Designing a minibinder against a fungal fibrillin domain

How can a small helical protein hold on to a surface made mostly of loops, where aromatic rings lie among charged side chains and exposed backbone? It has to cover the greasy patches while offering partners to the polar groups it shields from water. That was the problem posed by this site on a plastid lipid-associated protein/fibrillin conserved domain-containing protein from Eurotiomycetidae. All structures and outcomes here were computed by a structure prediction model, with no experimental check.

Target sequence: MSSASPLQIAASIAAAKVRSRISRTSHSRYPWLFISPESKDDVRSVVQTWLSDKGVLEQVSREINTTSSADLSHRVEEFYPIVWTGRPGILKTPFPGKTLVIVGLEYVNSDNGLPHLSKTELFAGDFILVSGDQDLQFSNKGGGTSLFIILKNEGQ

Starting binder: MEDEKENRNRYSRGMLRALVEYGFEEGYSAAEIVNDLKDYLPVDFIIEIIREYRERKREEEEQ

Here is the predicted structure of the unmutated complex.
């Protein structure tokens, strides 16, 4: 087993910071919590590390039409940390015409914060790309922390 | 005022639309949705999205 990657390390540090901002929240009436604009600074390093990761660029270029790290960086429209709660829900087509990247900030699976998709688990630093035109269904067990990165389509 | 407009650009409009829609589908009132979200998002932005949701629903009923 190799040592933890820079992306895995950045994700784990971000998870601790994100949780420190909401550690006293006991319950939510929504499937996830937004975190204040200040929390973007907690995860900015994860986004930067993700954009520079060689394995990320290889995978992403096969799934969306991008040719370089610079192009991918320009496609990042926005990003936010998300804390999943214990409420089930459906996020109906939240990012029309865009690509959603879900990055695990900690281990998550379909029971605790990963939407019901083809992949059933993410380790810290792992990610999946999802069409922004797709409904996302979340379980009712919650508890995980992830990062959403919204990518513009080519030519936008 | 200008700060509020710039602050709105820091938040995903799609995420807020999804939360507002979720709230109404769960039966929450507009006042409850504002109260739920105001600690995370500017109140005028939340109200704007609620108005858009209600207008979309009216248009859907007319079709």
């Amino acid at each position: 087993m190799s040592s933890a990657s820079p992306l895995q390390i950045a994700a784990s540090i971000a998870a601790a910071k994100v949780r420190s901002r909401i550690s006293r929240t006991s319950h939510s009436r929504y499937p996830w919590l937004f975190i204040s604009p200040e929390s973007k600074d907690d995860v900015r390093s994860v986004v930067q590390t993700w954009l520079s990761d060689k394995g990320v660029l290889e995978q992403v270029s096969r799934e969306i039409n991008t040719t370089s790290s610079a192009d991918l960086s320009h496609r990042v429209e926005e990003f936010y940390p998300i804390v999943w709660t214990g409420r089930p829900g459906i996020l109906k087509t939240p990012f029309p015409g865009k690509t959603l990247v879900i990055v695990g900030l900690e281990y998550v699976n379909s029971d605790n914060g990963l939407p019901h998709l083809s992949k059933t688990e993410l380790f810290a630093g792992d990610f999946i790309l999802v069409s922004g035109d797709q409904d996302l269904q979340f379980s009712n067990k919650g508890g995980g922390t992830s990062l959403f990165i919204i990518l513009k389509n080519e030519g936008q | 005022m200008e700060d509020e407009k710039e602050n709105r650009n820091r938040y995903s409009r799609g995420m807020l639309r999804a939360l507002v829609e979720y709230g109404f589908e769960e039966g929450y009132s507009a006042a409850e949705i504002v109260n739920d979200l105001k600690d995370y998002l500017p109140v005028d932005f939340i109200i704007e999205i609620i108005r858009e949701y209600r207008e979309r629903k009216r248009e859907e009923e007319e079709q």

The 63-residue binder, the first lead, laid helix 2 across target Y30, W32 and F34, while helix 3 faced target R29. Every swap below was in the binder.

Variant 1. G14H + M15N was predicted to strengthen binding and became the current lead. In helix 2, glycine had only grazed the target. Histidine hydrogen-bonded to target E77 and E78 and packed against F95, K98 and I150, while asparagine kept only F34 of methionine's aromatic partners. Filling the space at 14 probably helped, though the swaps were not tested separately.

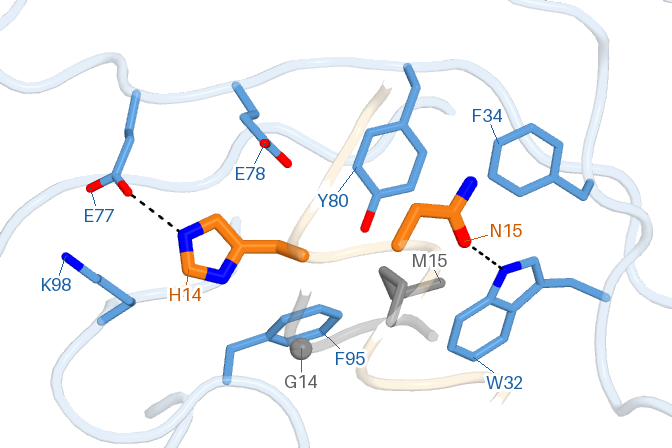
G14H and M15N near target W32, F34, E77 and F95, with old side chains gray, new ones orange and target residues blue. Here and below, any dashes link polar atoms that lie close in one sampled model; the text follows the consensus of the predictions, so the two can differ.

Variant 2. With S12D + I33L + D36P, predicted affinity fell sharply, and the model could not place the binder reliably. In helix 3, D36 had formed a salt bridge with target R29 and a hydrogen bond with Y30. Proline offers neither and may have strained the helix.

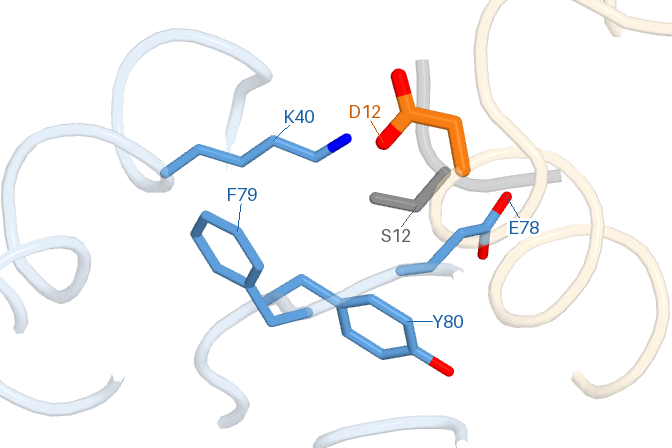
S12D near target K40, E78 and Y80, overlaid on the earlier pose.

Variant 3. E21D + Y28W + E32K was inferior by the score. Tryptophan in the loop after helix 2 still covered target R29 and Y30 but lacked tyrosine's hydrogen bonds to R87 and the R29 backbone. Lysine put positive charge beside R29, probably repelling it, and both salt bridges to that arginine disappeared.

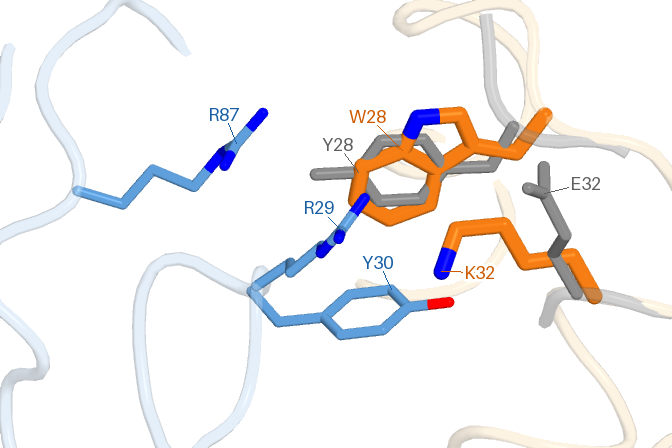
Y28W and E32K beside target R29, Y30 and R87.

Variant 4. N9Y + Y22I + Y28G was predicted to weaken binding greatly, leaving no dependable pose. Binder Y22 and Y28 had both packed against target Y30 and hydrogen-bonded to R87, so removing both rings plausibly cost an anchor.

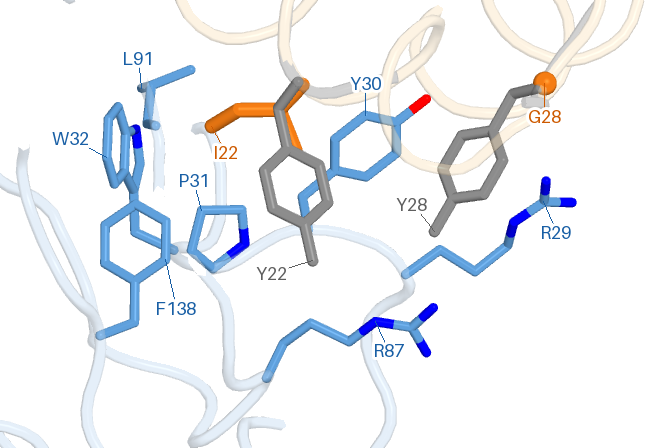
Y22I and Y28G near target Y30, P31 and R87, overlaid on the earlier pose.

Variant 5. Predicted affinity dropped steeply for R13Y + Y28E. Position 13 kept its backbone hydrogen bond to target E78. Glutamate at 28 formed a salt bridge with target R29, but binder E32 lost its own, and 28 no longer covered target Y30 or reached R87. Added charge seemed a poor substitute for the ring.

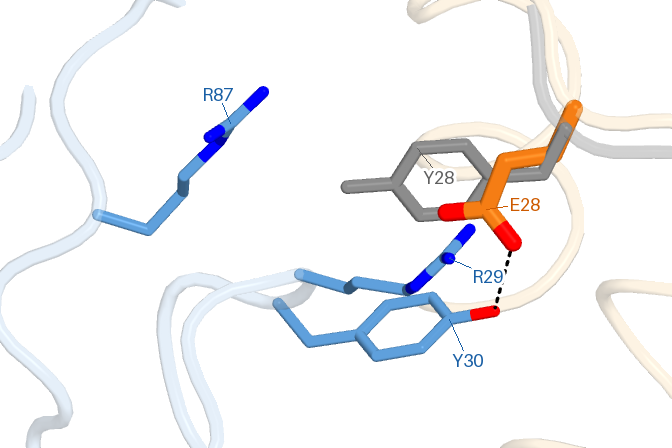
Y28E with target R29, Y30 and R87.

Variant 6. R13E + N15P + A18S scored as far inferior, with the binder's placement uncertain. Proline may have distorted helix 2, and serine brought a hydroxyl to where alanine had rested against the rings of target W32 and F95.

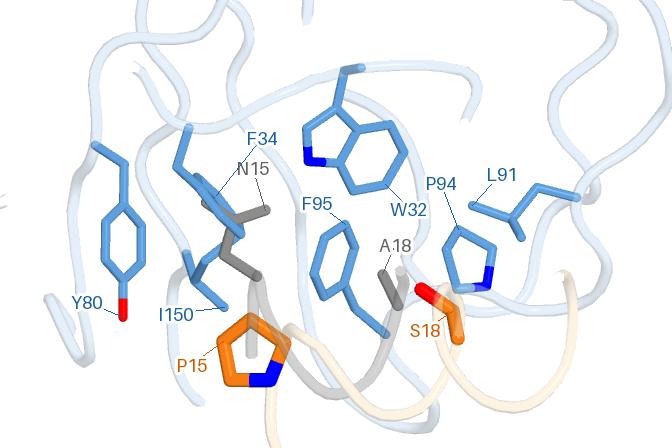
N15P and A18S near target W32, F34 and F95.

Variant 7. For H14I + Y22M + I33M, predicted affinity fell. Isoleucine kept much of histidine's packing but lost target K98 and the hydrogen bond to E77. Methionine at 22 no longer reached target R87, and 33 still only brushed Y30. Nonpolar bulk apparently could not replace the polar contacts or ring shapes.

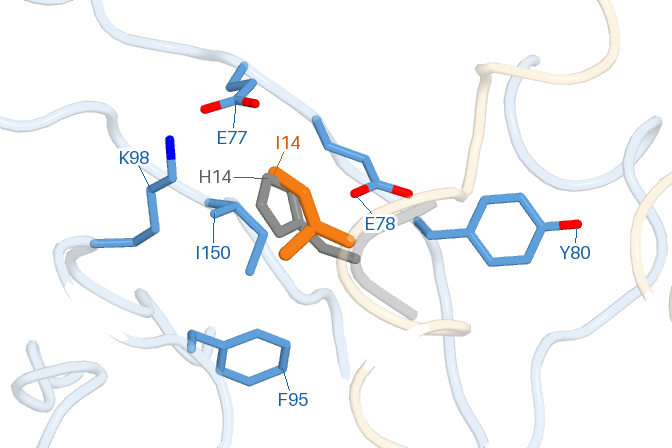
H14I among target E77, E78, F95, K98 and I150.

Variant 8. R10L + E21D + D36P was much inferior to the current lead by the score. Proline still touched target Y30, but aspartate's hydrogen bond to it and salt bridge to R29 were gone, a likely cost. Position 10 also lost its backbone hydrogen bond to target K40.

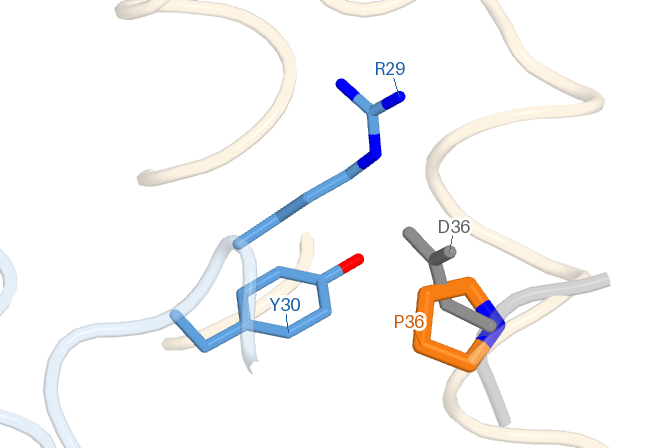
D36P beside target R29 and Y30.

Variant 9. R10W + E21D + Y28Q brought a large fall in predicted affinity, and no convincing complex emerged. Glutamine can form hydrogen bonds but lacks the broad face that tyrosine had laid on target R29 and Y30, one possible cause among three swaps.

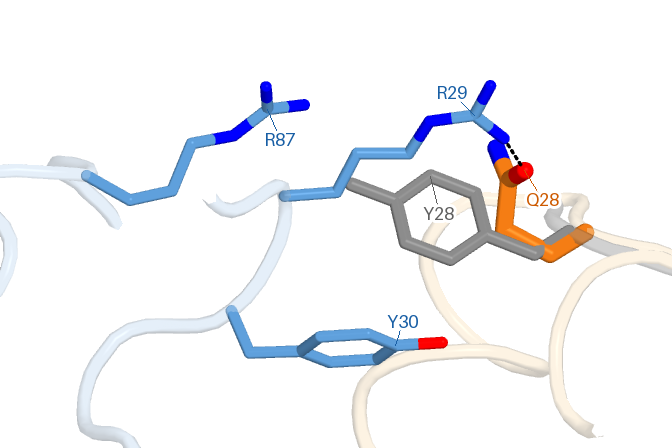
Y28Q near target R29, Y30 and R87.

Variant 10. N15G + Y22V + D36S was predicted to weaken binding severely, and the pose was unresolved. Each side chain shrank, potentially giving up target F34 at 15, P31 and L91 at 22, and the R29 salt bridge at 36.

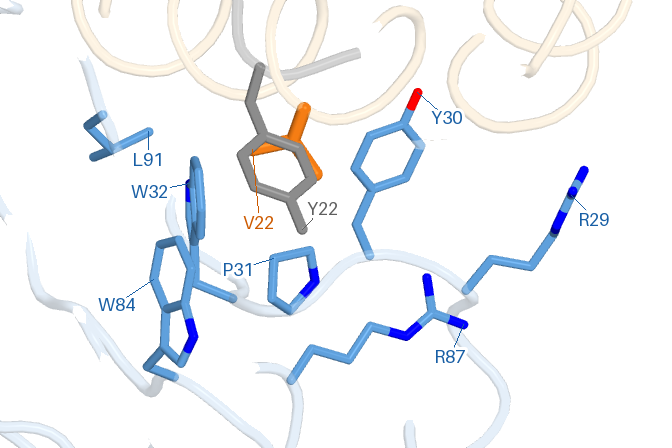
Y22V near target Y30, P31, R87 and L91.

Variant 11. By the score, L19F + Y22W + D36L was far inferior, again without a trustworthy pose. Larger rings in helix 2 may have crowded target Y30 and W32, while leucine at 36 had no charge to offer R29.

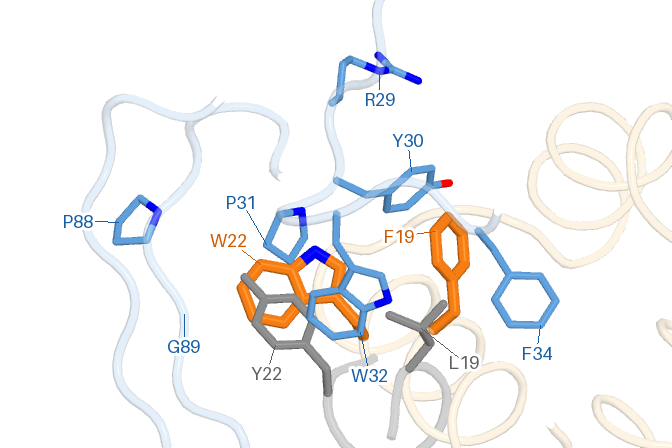
L19F and Y22W near target Y30, P31, W32 and F34.

Variant 12. H14E + A18I sent predicted affinity sharply down and left the binding position unclear. Glutamate would have faced the acidic target residues E77 and E78, and branched isoleucine may not have fitted alanine's place against W32 and F95.

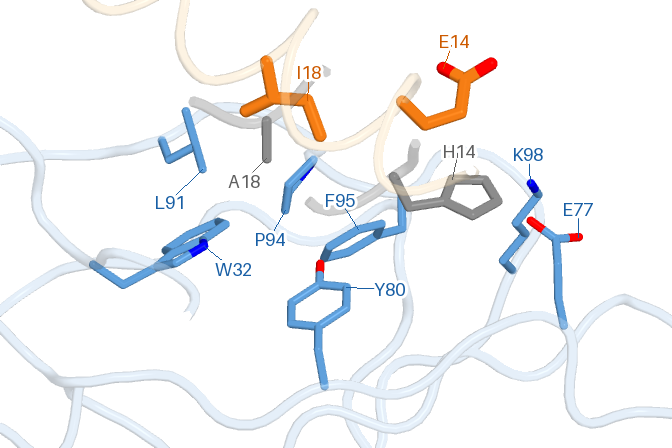
H14E and A18I near target W32, E77 and F95.

Variant 13. N15L + E21Y + L41E was predicted to weaken binding substantially, and the model settled on no reliable arrangement. In the loop after helix 3, L41 had packed against target F34, an unpromising neighbor for a charge. The old contacts did not explain what the other swaps did.

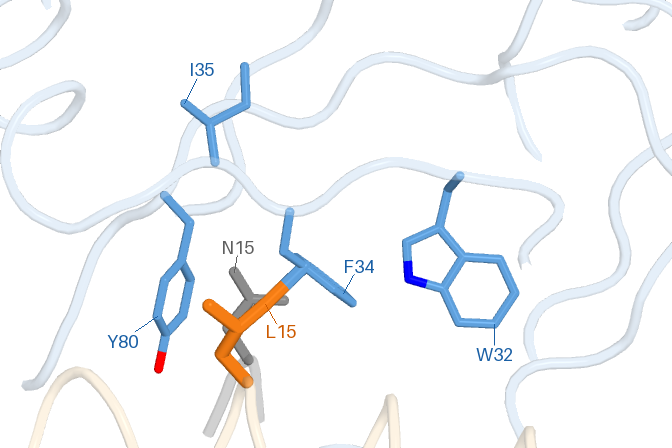
N15L near target W32, F34 and Y80.

Variant 14. Under E32L + D36T, predicted affinity fell a long way. Leucine still touched target R29 and threonine touched Y30, but both salt bridges and the hydrogen bond to Y30 were lost. This suggested that the site needed acidic groups here as well as packing.

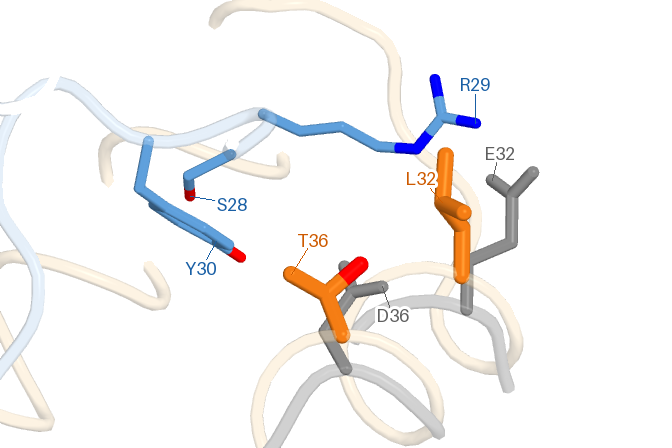
E32L and D36T beside target R29 and Y30.

Variant 15. E21Q + E25Q + L41F was superior by the score and became the current lead. The helix 2 glutamates had made little contact, whereas both glutamines hydrogen-bonded to the backbone of target K92, and Q21 packed against L91. Unlike a carboxylate, an amide can donate a hydrogen bond, which may have helped. Phenylalanine kept leucine's contact with target F34.

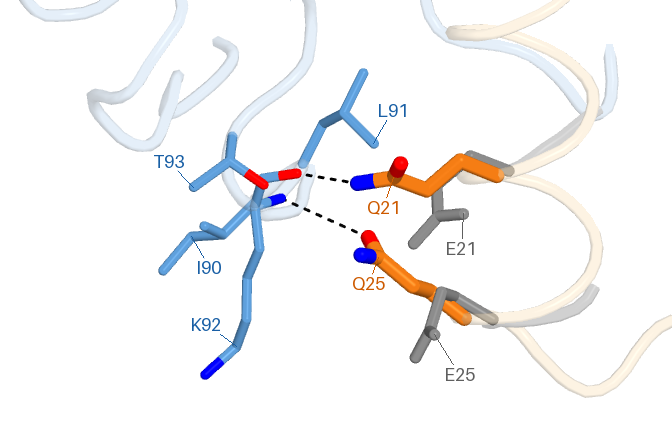
E21Q and E25Q alongside target L91, K92 and T93.

Variant 16. Predicted affinity rose with R8K + S12G + Y22F, which took over as the current lead. Phenylalanine traded tyrosine's hydrogen bond to target R87 for packing against it and kept Y30, P31 and L91, suggesting that the hydroxyl was dispensable. Glycine lost serine's hydrogen bond to target K40, and position 8 stayed uninvolved. These contacts did not clearly explain the gain.

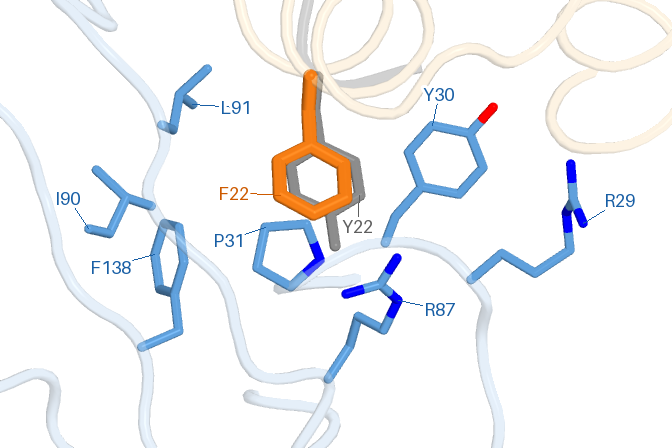
Y22F among target Y30, P31, R87 and L91.

Variant 17. R13Y + R17A + A31E left predicted affinity essentially unchanged and was not kept. Position 13 held target E78 through its backbone, probably leaving the side chain free to vary. Positions 17 and 31 had no lasting target contact before or after.

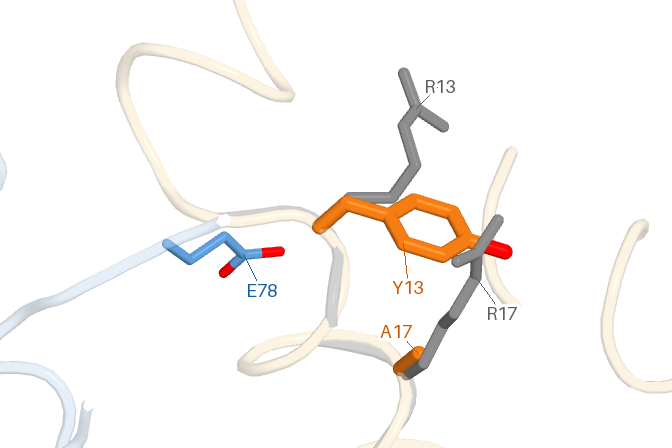
R13Y and R17A with target E78.

Variant 18. R13Y + R51E was about level by the score, so the current lead stood. The backbone bond to target E78 persisted, and position 51 in helix 4 made no steady contact. This second neutral result with R13Y pointed to Y28E as the likelier cause of the loss in variant 5.

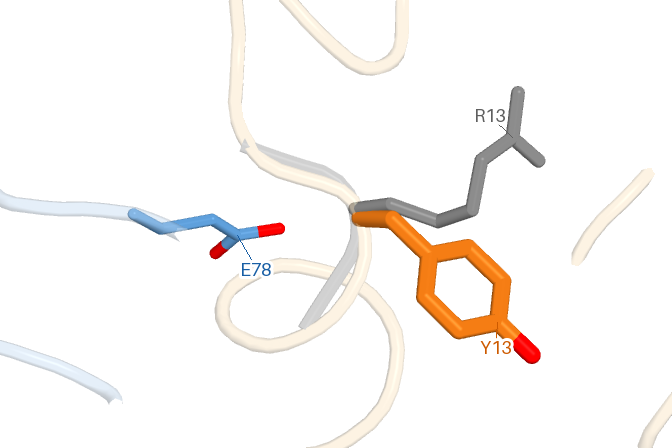
R13Y beside target E78.

The best design was variant 16, carrying R8K + S12G + G14H + M15N + E21Q + Y22F + E25Q + L41F. It was far superior to the start by the score, with a confidently modelled interface.

Final binder: MEDEKENKNRYGRHNLRALVQFGFQEGYSAAEIVNDLKDYFPVDFIIEIIREYRERKREEEEQ

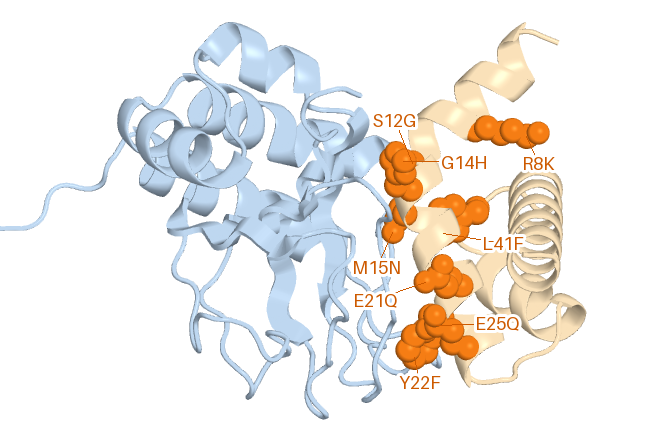
The final complex, with the target pale blue, the binder pale orange and side chains changed from the start as orange spheres.

What did this target want? Swaps always came in groups, so preferences at single positions remain inferences. Along binder helix 2, the predictions favor histidine at 14 against target E77 and F95, and asparagine at 15, which finally hydrogen-bonded to W32. They favor small A18 and medium-sized L19 over target W32, glutamines at 21 and 25 for the K92 backbone, and phenylalanine or tyrosine at 22 against Y30, P31 and L91.

Beyond that helix, they favor binder Y28 for both packing and hydrogen bonding, acids at 32 and 36 for target R29, and a hydrophobic side chain at 41 against target F34. They argue against prolines in the contact helices, an acid at 14, extra bulk at 18 or 19, replacing Y28, and removing or reversing the negative charge facing target R29.